User: The conserved serine that carries the phosphopantetheine arm marks this site on an acyl carrier protein from Betaproteobacteria.

The target is: MDILTVIRDFLHDRLEIDPATIQPETTLAELQIDSLMLVELIFECEDKFHVTFERDTPAPKNIGELVVIVEEFIAESKKTEQT

The starting antibody Fv is: VH: EVHLVESGGALVKPGGSLKLSCAASGFTFSNYHMSWVRQTPDKRLEWVATIYIGGSSPYYPDSVKGQFTISRDNAKNTLYLQMSSLKSEDTAMYYCSIMSADEPGYWGQGTSVTVSS VL: DVLMTQTPLSLPVSLGDQASISCKSSQSVLTSFFNNLLEWYLQKPGQSPKLLVYKASKLKSGVPDRFSGSGSGTDFTLKISRVEAEDLGTYYCFQILRTPYAFGGGTKLEIK

Structure prediction before any mutation:
Amino acid sequence: MDILTVIRDFLHDRLEIDPATIQPETTLAELQIDSLMLVELIFECEDKFHVTFERDTPAPKNIGELVVIVEEFIAESKKTEQT
Amino acid sequence: EVHLVESGGALVKPGGSLKLSCAASGFTFSNYHMSWVRQTPDKRLEWVATIYIGGSSPYYPDSVKGQFTISRDNAKNTLYLQMSSLKSEDTAMYYCSIMSADEPGYWGQGTSVTVSS
Amino acid sequence: DVLMTQTPLSLPVSLGDQASISCKSSQSVLTSFFNNLLEWYLQKPGQSPKLLVYKASKLKSGVPDRFSGSGSGTDFTLKISRVEAEDLGTYYCFQILRTPYAFGGGTKLEIK
């Protein structure tokens, strides 16, 4: 499952944003994504990938940074599951 | 100056329906998620609905799910709450508020709903 | 559901006193981004609630610095360093991390 696709679908469903306008360089500010929406998006990723994100991190400024954060959380969760 | 003005509160009989409105001004309404919060006679506050910027994906606590419908008209800067199958426990002051974790915290003055035989 | 428990229910004070109000949640309200999604509101008689503190410790613009919020995770405190007459009313904490979003039961700050 592609993380960018999950993010695009979520933003389309919740904010009615055209998925084609969402690129790695697109800022969260341009999309008017606030702290509450960012938390909801992380919860959606936890649900879609069946993981729990266990570390704190500075908030991303753009979609590319968000994808990296989600990738790192998923990798950390899978490592914990295997040990 | 942010203004939120609720209207449409009334005395209704159990089983009745009512539609509340909230007129917004002094900010860009279409940029903010919006909520309804009610205060019951015992002064408890209860969140009852939130709607995102675009008017899709509204959400509710189980206590009012299927009974209340939140909606918005961004062209008219207006938030709505459609209430049906009203019960005595729905008696409250209903406030419209801006839903944000990044400060806002503005509420209207409320509109009173009384459900009584 | 996240339960929000405020103590005390009533807090009698003299003007100029320090006041301290506790809010405890049954589950953590701390996000992955270092934010506690916990707010404090003051409702004066006949008025709607007004935001004082957001993200547990940040003051809303225009709120006097005699108010301070602290705590993390499940235990939160609102302090007033010197109570003034305009501070009297009912204080509510509110969590907005997990649905259903939930308020505490309120703490009435009143004159002895």

How should I read its variants?

Reply: All structures and binding effects here are computed, not measured. Numbering is sequential along each chain. Binder residues carry VH or VL; all others, including that serine, S35, are the target's.

User: Does the VL T31K, VL F33W variant bind more tightly than the starting design?

Reply: No, about as tightly, by prediction. In CDR-L1, the lysine trades V39 for F43, a salt bridge to E46 and a hydrogen bond to F53's backbone. The tryptophan gains P58 and I69 but loses L38. Gains and losses may cancel, and neither substitution stays.

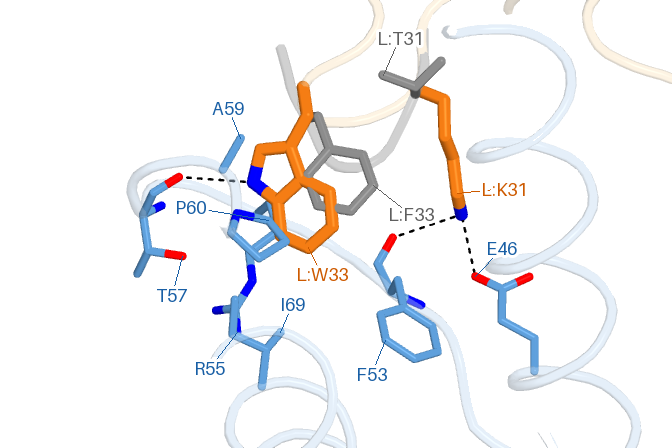
VL T31K and VL F33W near E46, F53 and P60, with old side chains gray, new ones orange and target residues blue. Each close-up shows one of several predicted models, with close polar atoms joined by dashes; the description keeps to bonds found in a majority of the models.

User: Do VH Y52D and VH I53F, in CDR-H2, disrupt association?

Reply: Yes, predicted association weakens. The tyrosine rests against R14 and M37; aspartate forms a salt bridge with R14 but loses M37 and sits near the like-charged E40. Phenylalanine keeps isoleucine's L15 contact, so the aspartate is the likelier cause.

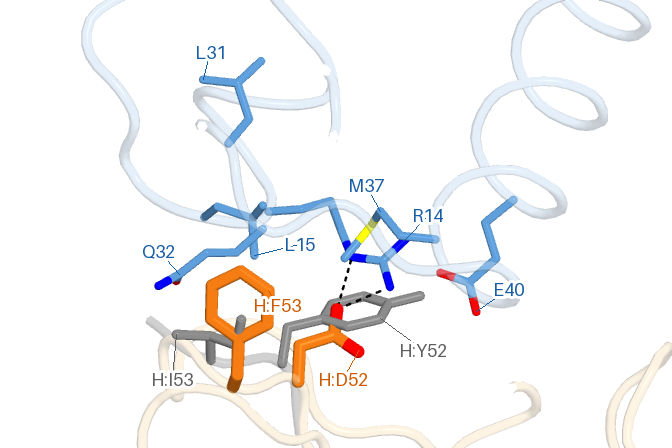
VH Y52D and VH I53F near R14, L15, M37 and E40.

User: With VH Y52L and VH S57I, is binding tighter or looser?

Reply: Neither; modelled binding is similar. Leucine keeps M37 but loses R14, which isoleucine touches as the serine does. VH H33 and VH Y59 gain hydrogen bonds while VH S56 loses one. The starting design remains the current lead.

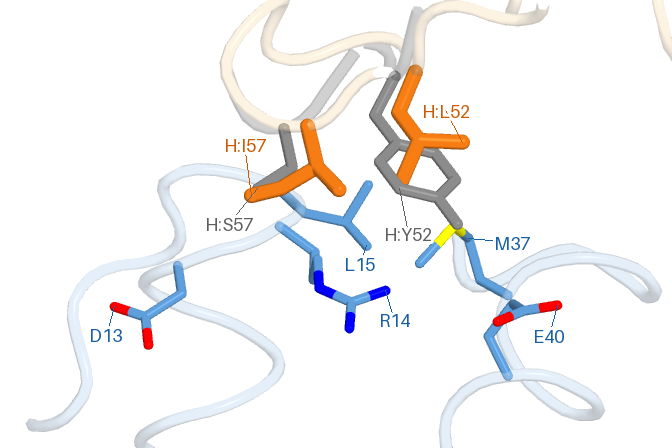
VH Y52L and VH S57I near D13, R14 and M37.

User: Does VH D102E, in CDR-H3, bind more tightly?

Reply: No, less tightly in the prediction. The aspartate hydrogen-bonds to S35's backbone and side chain, despite the nearby D34. Glutamate yields no reliable structure; its extra length may spoil that geometry.

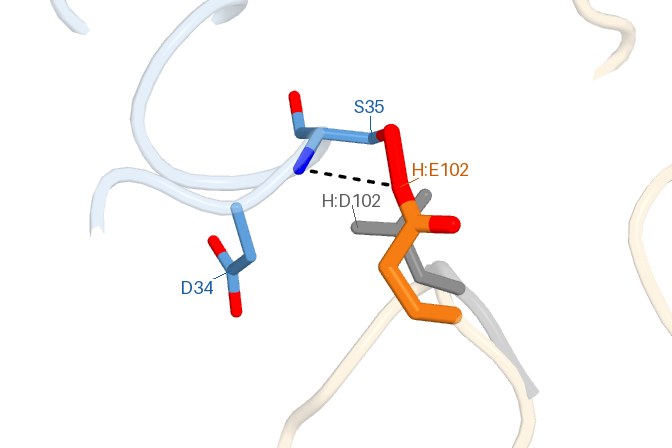
VH D102E near D34 and S35.

User: Do VH A101D and VL S32L disrupt association?

Reply: Yes, severely, by prediction. The alanine lies against L36, while the serine touches F73 and pairs backbones with T57. The variant cannot be placed with confidence. Charge beside the nonpolar L36 could be costly, but the substitutions aren't separated.

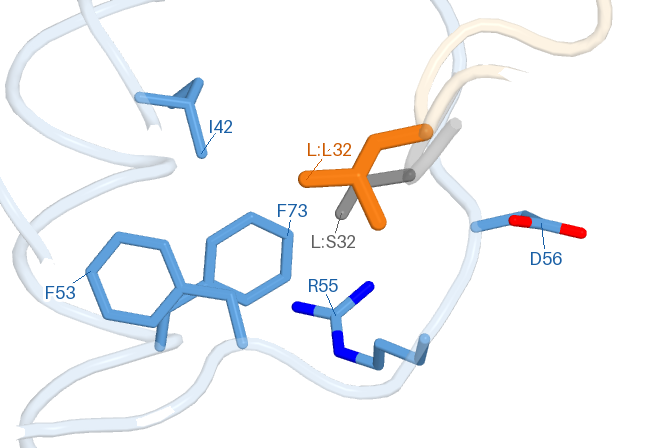
VL S32L near I42, F53 and F73.

User: Is binding tighter or looser with VL S32Q?

Reply: About the same, as computed. Glutamine retains the F73 contact and the T57 backbone bond, so there seems to be room for a longer side chain. The current lead stands.

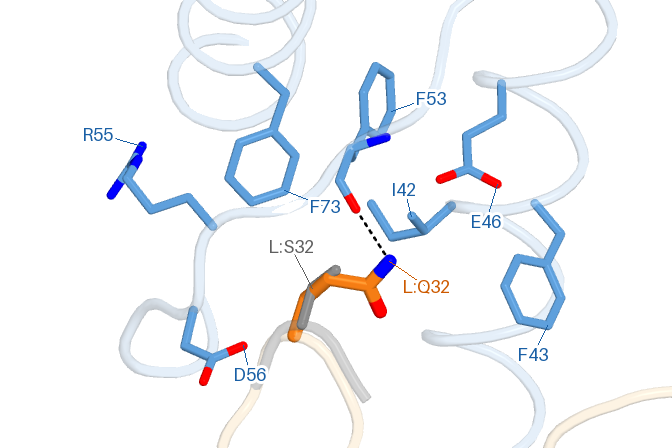
VL S32Q near I42, F53 and F73.

User: Does the VL S32I, VL L97Y variant bind more tightly?

Reply: Yes, it is predicted to, and it becomes the current lead. Isoleucine keeps the serine's contacts and adds the hydrophobic I42 and F53. In CDR-L3, tyrosine covers V39 and F43, as leucine does. Either could be responsible.

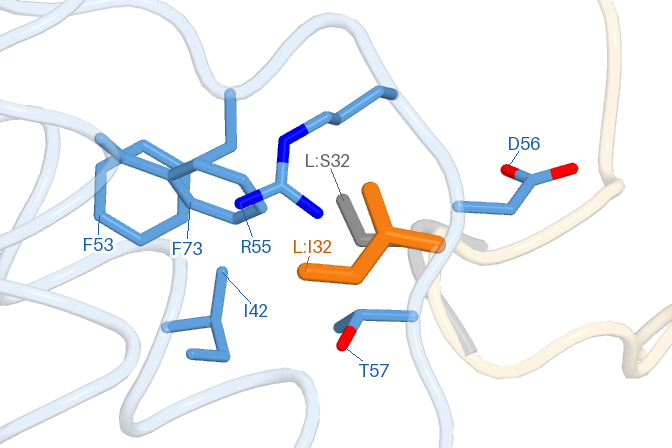
VL S32I near I42, F53, T57 and F73.

User: Does adding VH Y52D by itself disrupt association?

Reply: Yes, predicted association is far weaker, and no dependable structure emerges. Losing the ring against R14 and M37 while bringing an acid near E40 is a plausible reason.

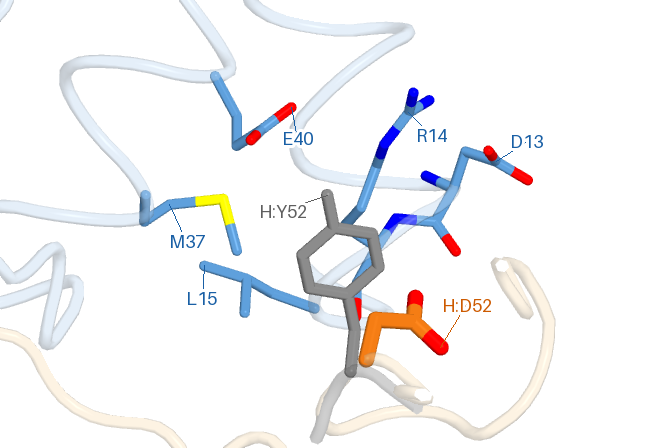
VH Y52D, laid onto the earlier design's pose, near R14, M37 and E40.

User: Does VL L37F, in CDR-L1, tighten or loosen binding?

Reply: It tightens predicted binding and is carried forward. Leucine only grazes V39, whereas phenylalanine reaches S35, L36 and V39, apparently filling a gap against the helix.

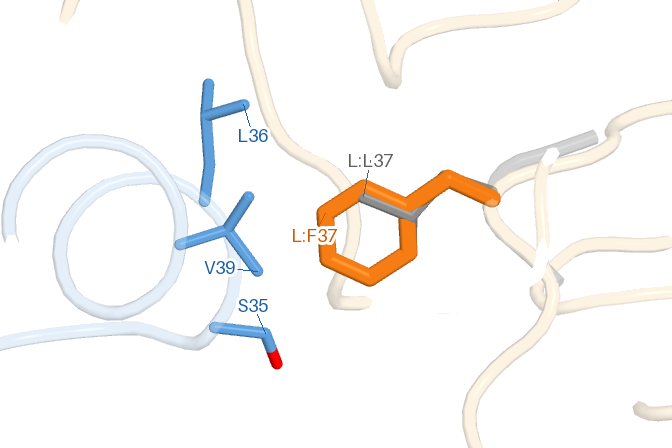
VL L37F near S35, L36 and V39.

User: Does VH Y52F bind more tightly than the current lead?

Reply: Yes, in the model, so it stays. The ring keeps R14 and M37 without its hydroxyl. VH Y59 gains contacts with R14 and E40, while VL Y101 loses a hydrogen bond to E40. The benefit may come from this rearrangement.

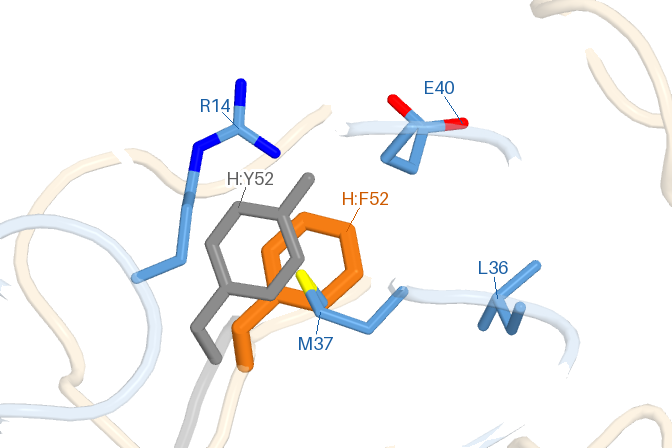
VH Y52F near R14, M37 and E40.

User: Does VL F33I disrupt association?

Reply: Yes, computed association weakens. Phenylalanine spans L38, I42, T57, A59 and P60; isoleucine meets only L38 and V39. It seems too short to bridge helix and loop.

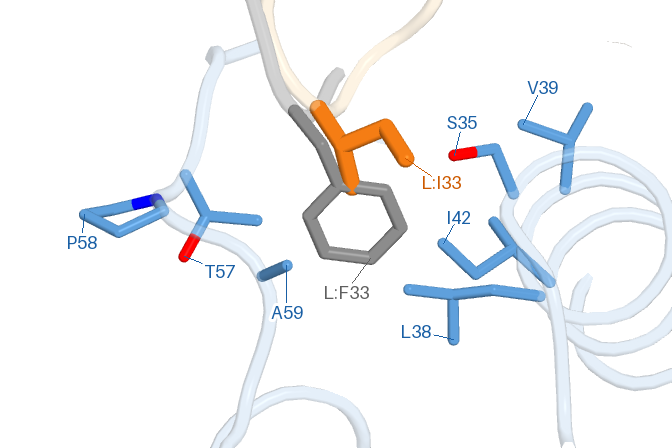
VL F33I near L38, V39, I42, T57 and A59.

User: Do VH F52W and VH S56H make binding tighter or looser?

Reply: Tighter, by prediction, and both join the current lead. Tryptophan adds L36 and E40 to R14 and M37. Histidine leans on D13, replacing the serine's hydrogen bonds there. The broader ring may help, though it isn't isolated here.

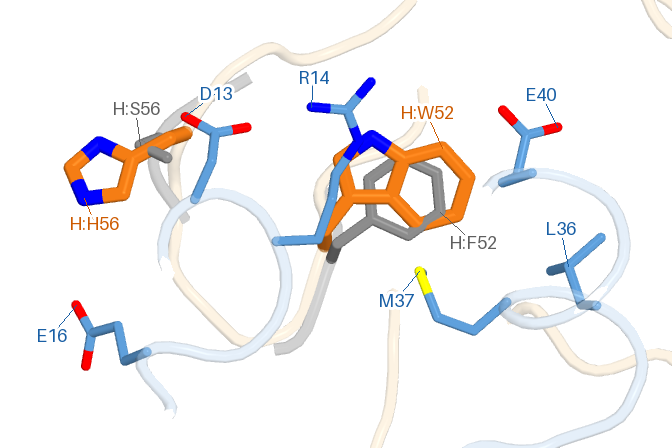
VH F52W and VH S56H near D13, R14, L36, M37 and E40.

User: Does VH W52Y bind more tightly?

Reply: No, modelled binding is looser. Tyrosine hydrogen-bonds to E40 but loses L36, and VH Y59 loses its hold on E40. A broad hydrophobic face appears to matter more here than a hydroxyl.

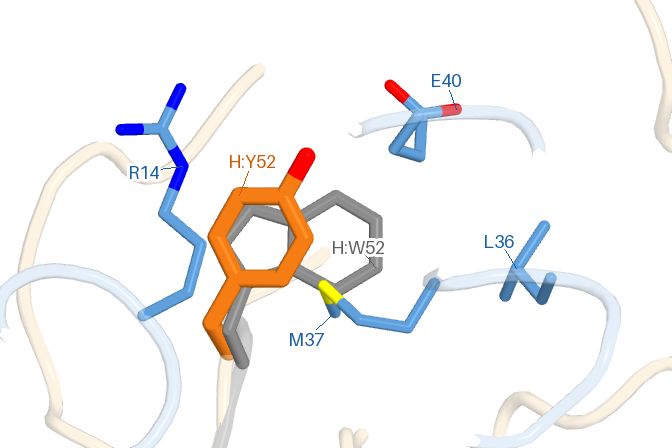
VH W52Y near R14, L36, M37 and E40.

User: Does VL F34H, in CDR-L1, disrupt association?

Reply: No, predicted association is essentially unaffected. Phenylalanine lies along D56, T57 and P58; histidine touches only D56 but hydrogen-bonds to it, perhaps compensating. The current lead keeps phenylalanine.

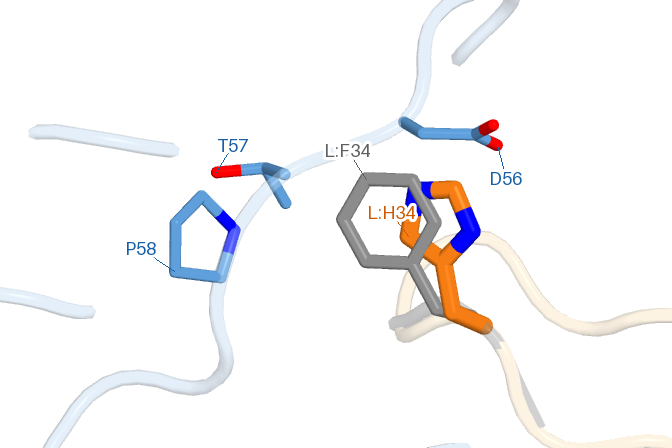
VL F34H near D56, T57 and P58.

User: Is binding tighter or looser with VH A101L and VL F34W?

Reply: Much looser, as computed. Leucine presses on S35 and L36, which alanine now only brushes. Tryptophan loses T57 and P58 and scarcely reaches D56, and VL K55 loses its hydrogen bond to S35. Added bulk at either position could be shifting the fit.

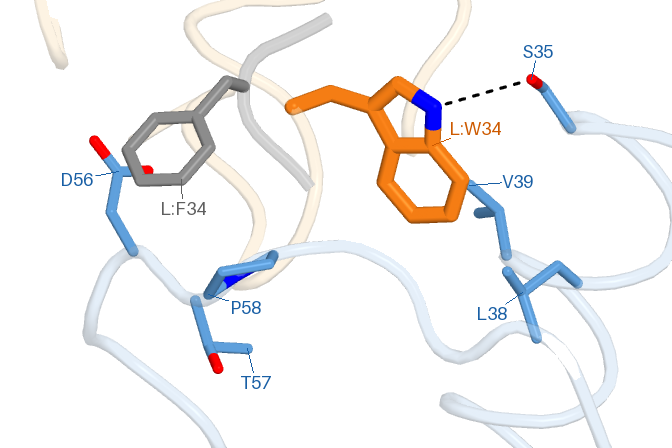
VL F34W near D56, T57 and P58.

User: Does VL Y97I bind more tightly?

Reply: No, less tightly by prediction. Both side chains touch V39 and F43, so direct contacts don't explain it. Elsewhere, VL R98 loses F43 and VL I32 loses its backbone bond to T57, suggesting that tyrosine supports the surrounding fit.

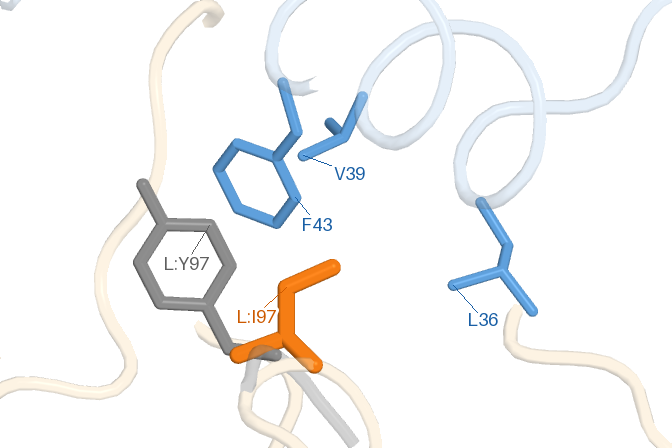
VL Y97I near L36, V39 and F43.

User: Which design is best overall?

Reply: The one carrying VH Y52W, VH S56H, VL S32I, VL L37F and VL L97Y. It is predicted to bind far better than the start, with a confidently modelled interface.

Its sequence is: VH: EVHLVESGGALVKPGGSLKLSCAASGFTFSNYHMSWVRQTPDKRLEWVATIWIGGHSPYYPDSVKGQFTISRDNAKNTLYLQMSSLKSEDTAMYYCSIMSADEPGYWGQGTSVTVSS VL: DVLMTQTPLSLPVSLGDQASISCKSSQSVLTIFFNNFLEWYLQKPGQSPKLLVYKASKLKSGVPDRFSGSGSGTDFTLKISRVEAEDLGTYYCFQIYRTPYAFGGGTKLEIK

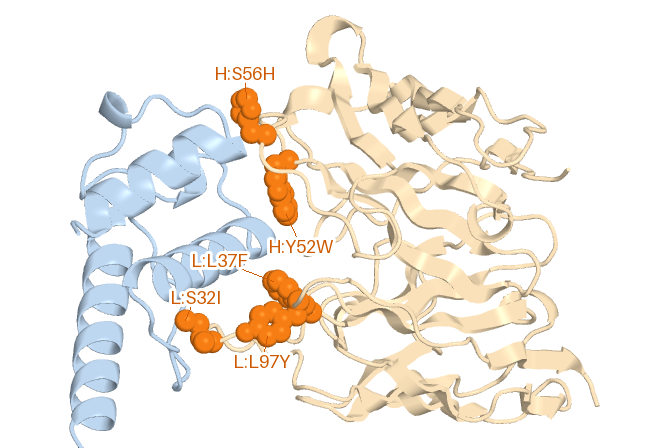
The final complex, with the target pale blue, the binder pale orange and side chains that differ from the start as orange spheres.

User: What does this target want from a binder?

Reply: The predictions favor aromatic cover for the largely hydrophobic helix running from S35 to F43: tryptophan at VH 52 against L36, M37 and neighboring R14, phenylalanine at VL 37 over L36 and V39, and tyrosine at VL 97 against F43. Phenylalanine at VL 33 bridges to the T57–P60 loop, where VL 34 accepts phenylalanine or histidine. Isoleucine at VL 32 and histidine at VH 56 fit, though each arrives only in a pair. S35 is held by hydrogen bonds from VH D102 and VL K55.

They disfavor aspartate at VH 52, glutamate at VH 102, and isoleucine in place of the rings at VL 33 and VL 97. Charge or bulk at VH 101 and tryptophan at VL 34 are suspect, on evidence from paired substitutions only.